Interviewer: The target is a STAS domain-containing protein from Cyanobacteriota: MTHSSFLQDELKIVEQIDGDQVILKLNGALSVTTVPYFRQAVQPFIDRKLSAIVLDFEGVTKIVSRGVGAAIDMAVQAKKQGGKLRLENVGKYGRSLYIQGVHLVAEVPELEGFEP

The starting nanobody is: QLQLVESGGGLVQPGGSLRLSCEASGFTFSISRMGWYRQAPGKQRELVAYITSGGSTNYADSVKGRFTISRDNAKNTVYLQMNSLRPEDTAIYYCAKLYRGGDSLEAGYWGKGTPVTVSS

Modelled complex:
Amino acid sequence: MTHSSFLQDELKIVEQIDGDQVILKLNGALSVTTVPYFRQAVQPFIDRKLSAIVLDFEGVTKIVSRGVGAAIDMAVQAKKQGGKLRLENVGKYGRSLYIQGVHLVAEVPELEGFEP
Amino acid sequence: QLQLVESGGGLVQPGGSLRLSCEASGFTFSISRMGWYRQAPGKQRELVAYITSGGSTNYADSVKGRFTISRDNAKNTVYLQMNSLRPEDTAIYYCAKLYRGGDSLEAGYWGKGTPVTVSS
Repeated sequence: MTHSSFLQDELKIVEQIDGDQVILKLNGALSVTTVPYFRQAVQPFIDRKLSAIVLDFEGVTKIVSRGVGAAIDMAVQAKKQGGKLRLENVGKYGRSLYIQGVHLVAEVPELEGFEP
Repeated sequence: QLQLVESGGGLVQPGGSLRLSCEASGFTFSISRMGWYRQAPGKQRELVAYITSGGSTNYADSVKGRFTISRDNAKNTVYLQMNSLRPEDTAIYYCAKLYRGGDSLEAGYWGKGTPVTVSS
């Protein structure tokens, strides 16, 4: 599922159901213009009350503050439904995610024990 | 807690074989890029091999044809089969969880290592 905006921010999301969790492979940007699509893609899995929604960041090329905010909001919503959001393969974005507090509401294994 | 636990190291004669294992926990192993590094006394740690989530592999030139990296996602385990071992392969071998940092591949987390000694 692909969403394009004028002047080339794209986000493609590939979904893989794995038992009681889903893995969402993110390819492209989490930017102002793609965040609505990101929210629309994640929301059904929150509504299905899966035990975990795993966001795979390996293909992420850019994430802006609004994208981080969307991830935080989705994590809070997942927790209210008894599940969780887990961010994997965050790589070079890890410091930014930590500073913005994502690890306080989502599982981010690469940031466990991280001290900036 | 992200943990990587290596095993299988030891003392082996030149020409011998060893199989290293790395059991992983605390993260989604099936979508993670995994690798083996080694560090010989007085040398910098160097990448030996890596394997992508899809099973594609890459090897340092010095080990091509002798070492094989593999994974078993059901067991959250990555392996390094080391054949035709040479004294130059003597090192502490580390399992690593990798990520791509721009154009380079970087280790984001390390195990404590398992020593391998190749000596007569």

All structures and outcomes here are computed predictions, with no experimental measurement behind them.

Numbering each chain sequentially, what happens with the binder replacements Ser32 to Asp in CDR1 and Tyr99 to Phe in CDR3?

Designer: Predicted binding is greatly reduced, and no reliable complex emerges. Ser32 grazes target Asn89, and Tyr99 rests against target Gly91. Asp may be unwelcome near the target's acidic residues, but the two effects can't be separated.

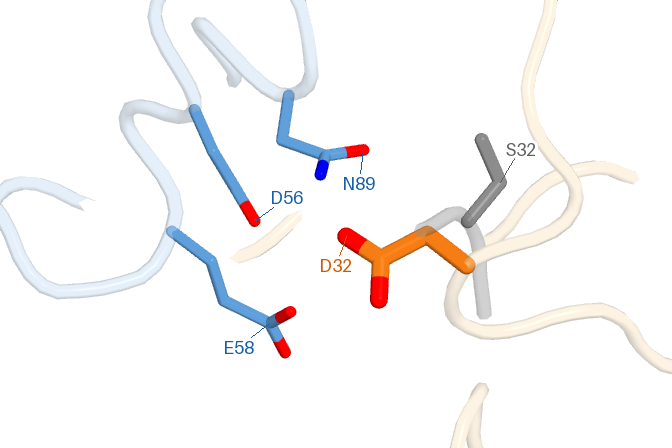
Ser32 to Asp is overlaid on the earlier pose, with the old side chain gray, the new orange, and target Asp56, Glu58 and Asn89 blue. These views use one predicted model apiece and draw its polar contacts as dashes; a bond that most other predictions lack is treated as absent in the text.

Interviewer: What about Arg33 to Asn in CDR1, with Tyr99 to Leu?

Designer: That ranks better and becomes the template for further replacements. Position 33 gives up its salt bridge to target Glu58, but binder Arg100 takes it over. Leu99 lies against target Glu110, and binder Lys97 loses a hydrogen bond to target Asn89. Neither replacement can be credited alone.

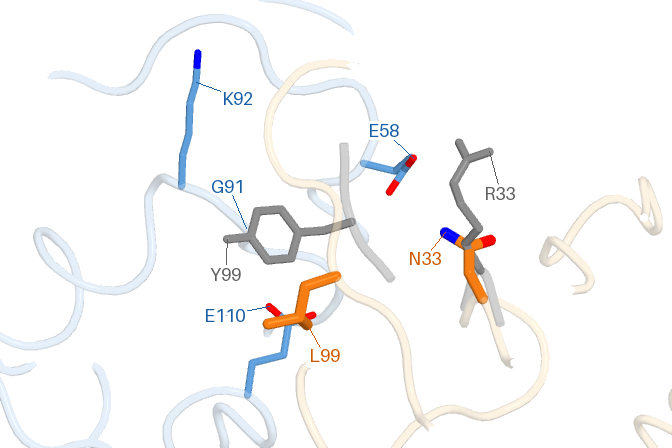
Arg33 to Asn and Tyr99 to Leu appear with target Glu58, Gly91 and Glu110.

Interviewer: And Ile31 to Tyr, in CDR1?

Designer: It is predicted to bind far worse. Ile31 nestles against target Ile23, Asp56 and Glu88, while its backbone hydrogen-bonds to target Asn89. With Tyr, the binder's placement becomes uncertain, suggesting that the ring fits this spot poorly.

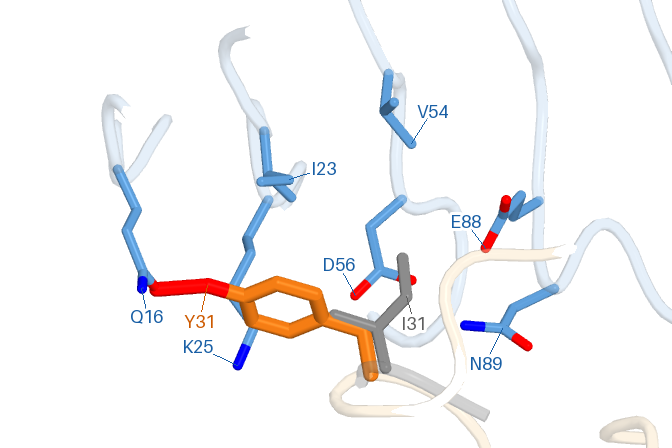
Ile31 to Tyr is shown among target Ile23, Asp56, Glu88 and Asn89.

Interviewer: How does Gly26 to Trp fare, in the same loop?

Designer: It ranks far worse, without a dependable docking position. Gly26 only brushes target Pro109, so lost contacts explain little. The loop may need glycine's small size or backbone freedom.

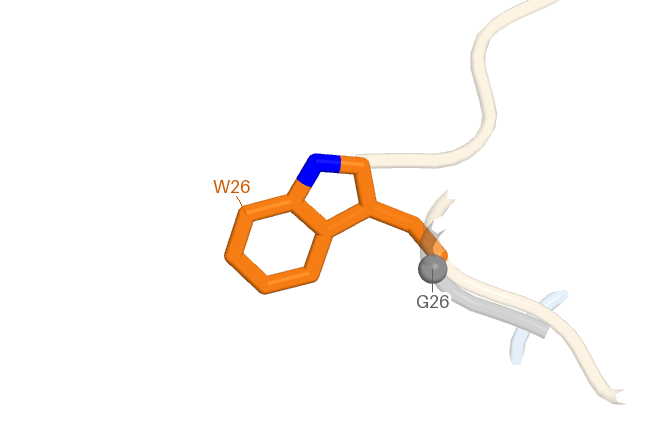
Gly26 to Trp is shown with no target residue near enough to draw.

Interviewer: In CDR3, what do Leu98 to Val and Arg100 to Gly do?

Designer: They are predicted to weaken binding. Neither residue at 98 keeps contact with the target, whereas Gly100 removes the salt bridge to target Glu58. That loss is a plausible cause, though either replacement could also alter the loop.

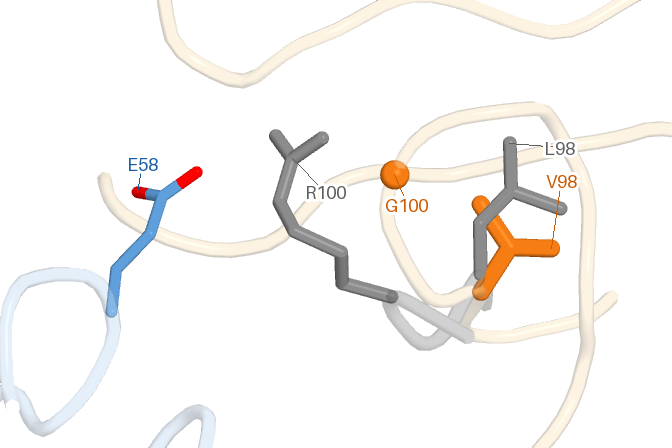
Leu98 to Val and Arg100 to Gly appear with target Glu58.

Interviewer: What about Ile31 to Val, with Lys97 to Gln in CDR3?

Designer: The pair is computed to be highly unfavorable, leaving no trustworthy arrangement. Val shortens a well-packed side chain, and Gln lacks the charge for Lys97's salt bridge to target Glu110. Either could be responsible.

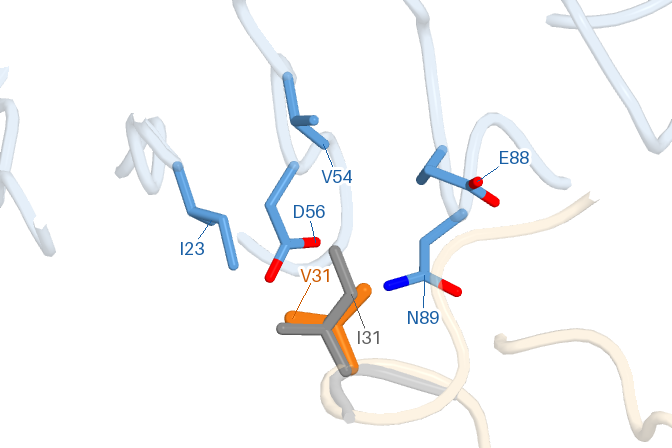
Ile31 to Val is overlaid on the earlier pose beside target Ile23, Asp56 and Glu88.

Interviewer: And Thr28 to Asn in CDR1, with Tyr109 to His in CDR3?

Designer: Predicted binding is sharply reduced, and the complex is uncertain. Thr28 touches target Val54 and hydrogen-bonds to target Arg86 and Glu88. Binder Tyr109 leans on target Glu110 and hydrogen-bonds to its backbone. His may lack that reach, or Asn may fit less well than the branched Thr.

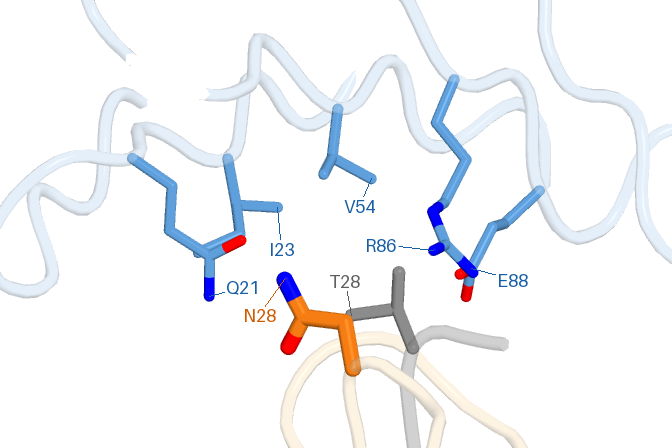
Thr28 to Asn is shown with target Val54, Arg86 and Glu88.

Interviewer: What does Lys97 to Ala do?

Designer: It ranks far worse, with no convincing placement. Ala cannot form the salt bridge to target Glu110. Since nothing else changes, this trial suggests that Lys97's length and positive charge matter.

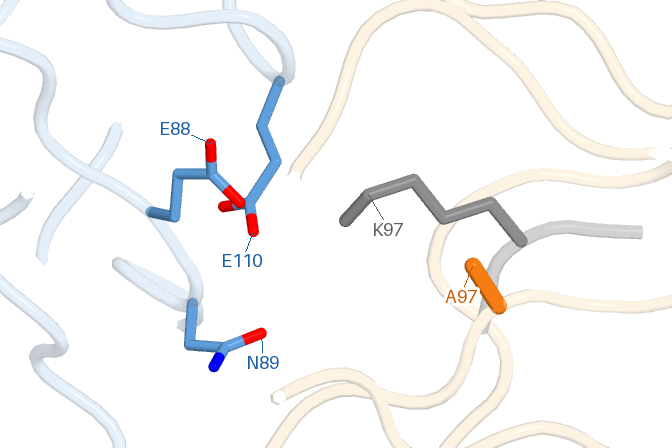
Lys97 to Ala appears with target Glu88, Asn89 and Glu110.

Interviewer: How about Thr28 to Ile, with Gly101 to Asp in CDR3?

Designer: Predicted binding is improved, and both enter the template. Ile28 gives up Thr's side-chain hydrogen bonds but still sits against target Val54 and Glu88, keeping its backbone bond to the latter. Asp101 forms a salt bridge to target Lys92, where Gly had no lasting contact.

Binder Lys97 also regains its bond to target Asn89, while binder Leu2, Phe27 and Leu99 lose interactions with target Glu112, Pro109 and Glu110, respectively. The new charge pair may outweigh the losses, but the trial doesn't isolate it.

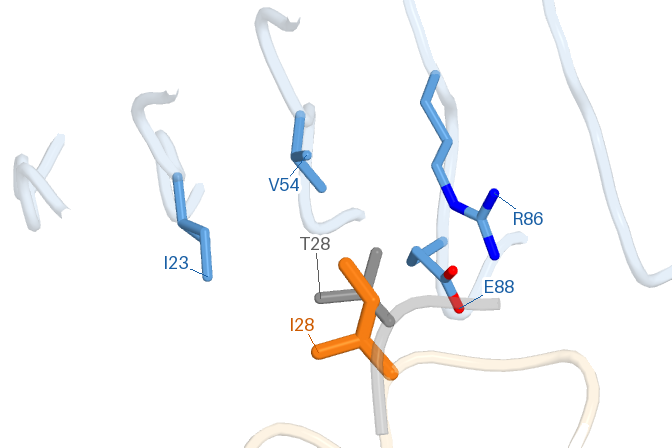
Thr28 to Ile is shown with target Ile23, Val54, Arg86 and Glu88.

Interviewer: What follows from Gly26 to Leu and Ile28 to His?

Designer: That variant is predicted to bind much worse. His28 keeps Ile's contacts, and position 26 loses only a faint touch on target Arg86, so the contacts don't explain the drop. The earlier Trp result casts suspicion on replacing Gly26.

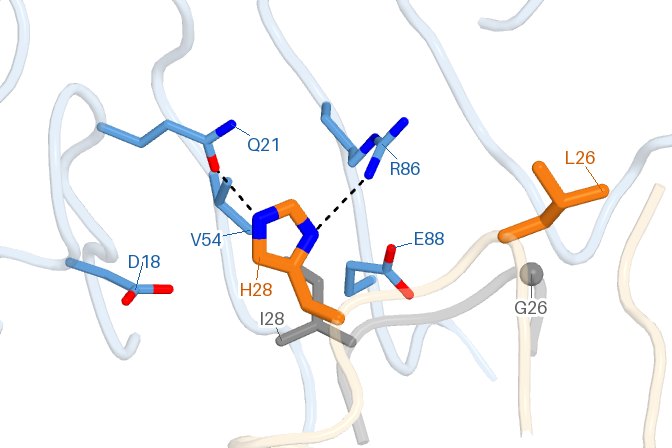
Gly26 to Leu and Ile28 to His appear with target Val54, Arg86 and Glu88.

Interviewer: And Ser32 to Arg, with Ser53 to Asp in CDR2?

Designer: They rank far worse, and the binder cannot be placed reliably. Ser53 has no persistent target contact, while Ser32 sits beside target Asn89. A long Arg might crowd that spot, though Asp53 could contribute.

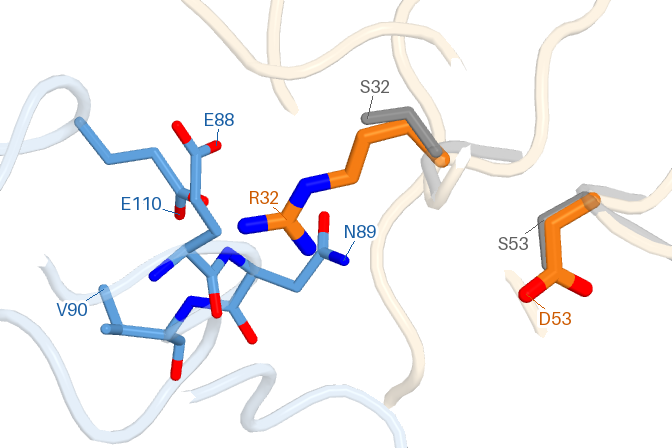
Ser32 to Arg and Ser53 to Asp are overlaid on the earlier pose with target Glu88, Asn89 and Glu110.

Interviewer: What about Gly108 to Asn, in CDR3?

Designer: It is computed to be unfavorable. Asn makes glancing contact with target Gly91 and Glu110, where the binder's glycine had no regular partner. That may be too little to repay lost backbone freedom.

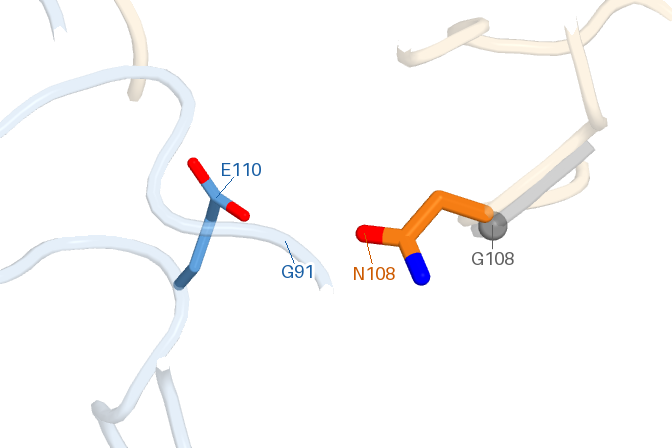
Gly108 to Asn is shown with target Gly91 and Glu110.

Interviewer: How do Ile28 to Gln and Ile31 to Phe fare?

Designer: They are predicted to weaken binding greatly, with no clear bound arrangement. Both isoleucines facing the strand surface around target Ile23, Val54 and Glu88 are gone. Phe31 may fit poorly, as Tyr seems to, but Gln28's share is unknown.

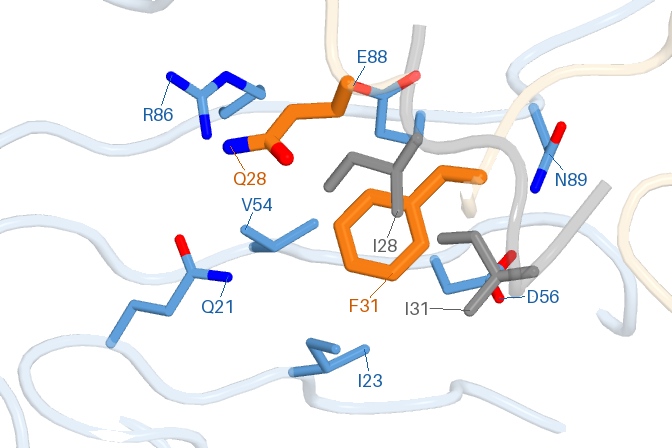
Ile28 to Gln and Ile31 to Phe appear with target Ile23, Val54, Asp56 and Glu88.

Interviewer: And Ile28 to Thr, with Ser32 to Lys?

Designer: This ranks far worse, and its docking is doubtful. Earlier templates accommodate Thr28 against target Glu88, so the long Lys32 near target Asn89 seems the likelier problem.

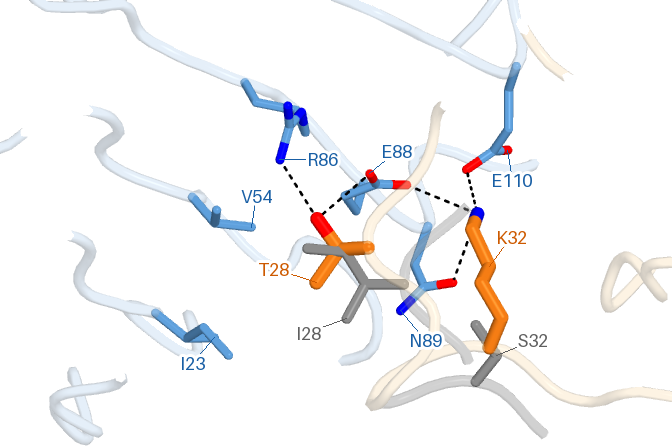
Ile28 to Thr and Ser32 to Lys appear with target Val54, Glu88 and Asn89.

Interviewer: What about Phe27 to Asn and Ile31 to Thr, both in CDR1?

Designer: Predicted binding is much reduced, without a credible complex. Phe27 only skims target Arg86 and Glu88 but may support its own loop, and Thr31 offers target Ile23 less hydrophobic surface. Either change could matter.

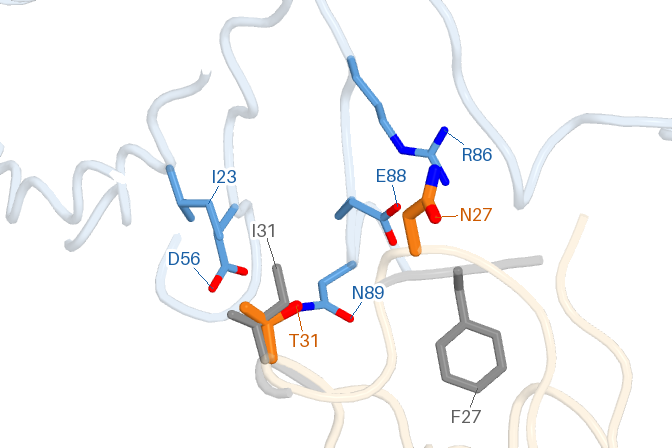
Phe27 to Asn and Ile31 to Thr are overlaid on the earlier pose with target Ile23, Arg86 and Glu88.

Interviewer: What does Leu99 to Trp do?

Designer: It is predicted to strengthen binding and joins the template. In this background both Leu and Trp rest against target Gly91, so no new partner explains the gain. The broad ring may better cover the backbone that glycine leaves exposed.

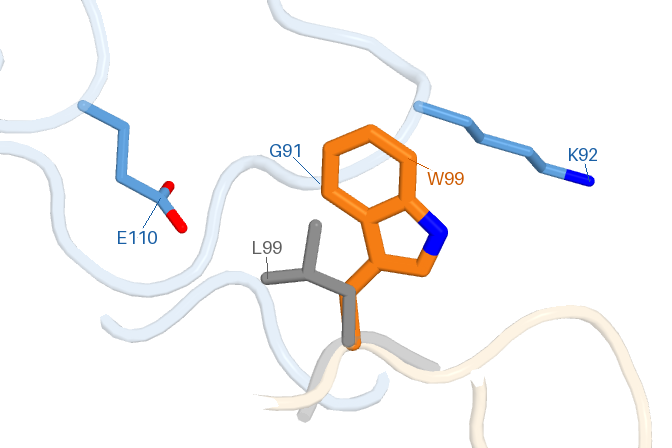
Leu99 to Trp is shown with target Gly91, Lys92 and Glu110.

Interviewer: And Ser32 to Asn?

Designer: It ranks far worse, so the template stays. Asn32 gains a hydrogen bond to target Glu88, and binder Gly26 a backbone bond to target Arg86. However, binder Lys97 and Tyr109 lose their hydrogen bonds to target Asn89 and Glu110, and Arg100 loses its packing against target Glu58. A larger residue here may shift CDR3, which would fit the Asp, Arg and Lys results too.

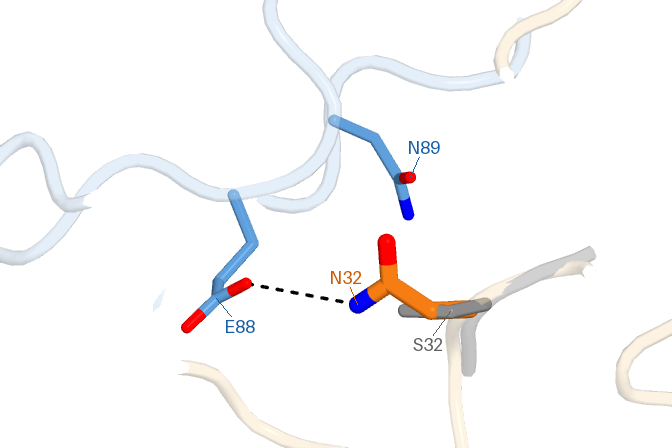
Ser32 to Asn appears with target Glu88 and Asn89.

Interviewer: Which design ranks best overall?

Designer: The one carrying Thr28 to Ile, Arg33 to Asn, Tyr99 to Trp and Gly101 to Asp. It ranks far better than the start and has a confidently predicted interface.

Its sequence is: QLQLVESGGGLVQPGGSLRLSCEASGFIFSISNMGWYRQAPGKQRELVAYITSGGSTNYADSVKGRFTISRDNAKNTVYLQMNSLRPEDTAIYYCAKLWRDGDSLEAGYWGKGTPVTVSS

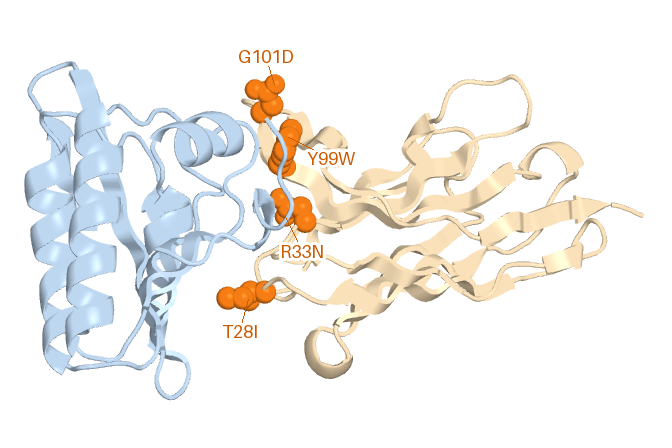
The final complex shows the target pale blue, the binder pale orange, and side chains that differ from the start as orange spheres.

Interviewer: So what does this target want from a binder?

Designer: The predictions favor branched hydrophobic side chains in CDR1 against the target's strands: Ile31 on target Ile23, Asp56 and Glu88, and Ile28 on target Val54 and Glu88, where Thr is also accommodated. Nearby, Asn33 hydrogen-bonds to target Glu58.

In CDR3 they favor complementary charges, pairing Lys97 with target Glu110, Arg100 with target Glu58, and Asp101 with target Lys92, though only Lys97 is examined alone. Trp99 supplies a broad ring over target Gly91, and Tyr109 reaches target Glu110. The binder's framework residues Gln1 and Leu2 add contacts around target Pro109, Glu110 and Glu112.

They also favor keeping binder Gly26, Ser32 and Gly108 small, and avoiding an aromatic ring at 31 or the loss of Lys97. As Asn32 suggests, a new hydrogen bond may not help predicted binding if established contacts are lost with it.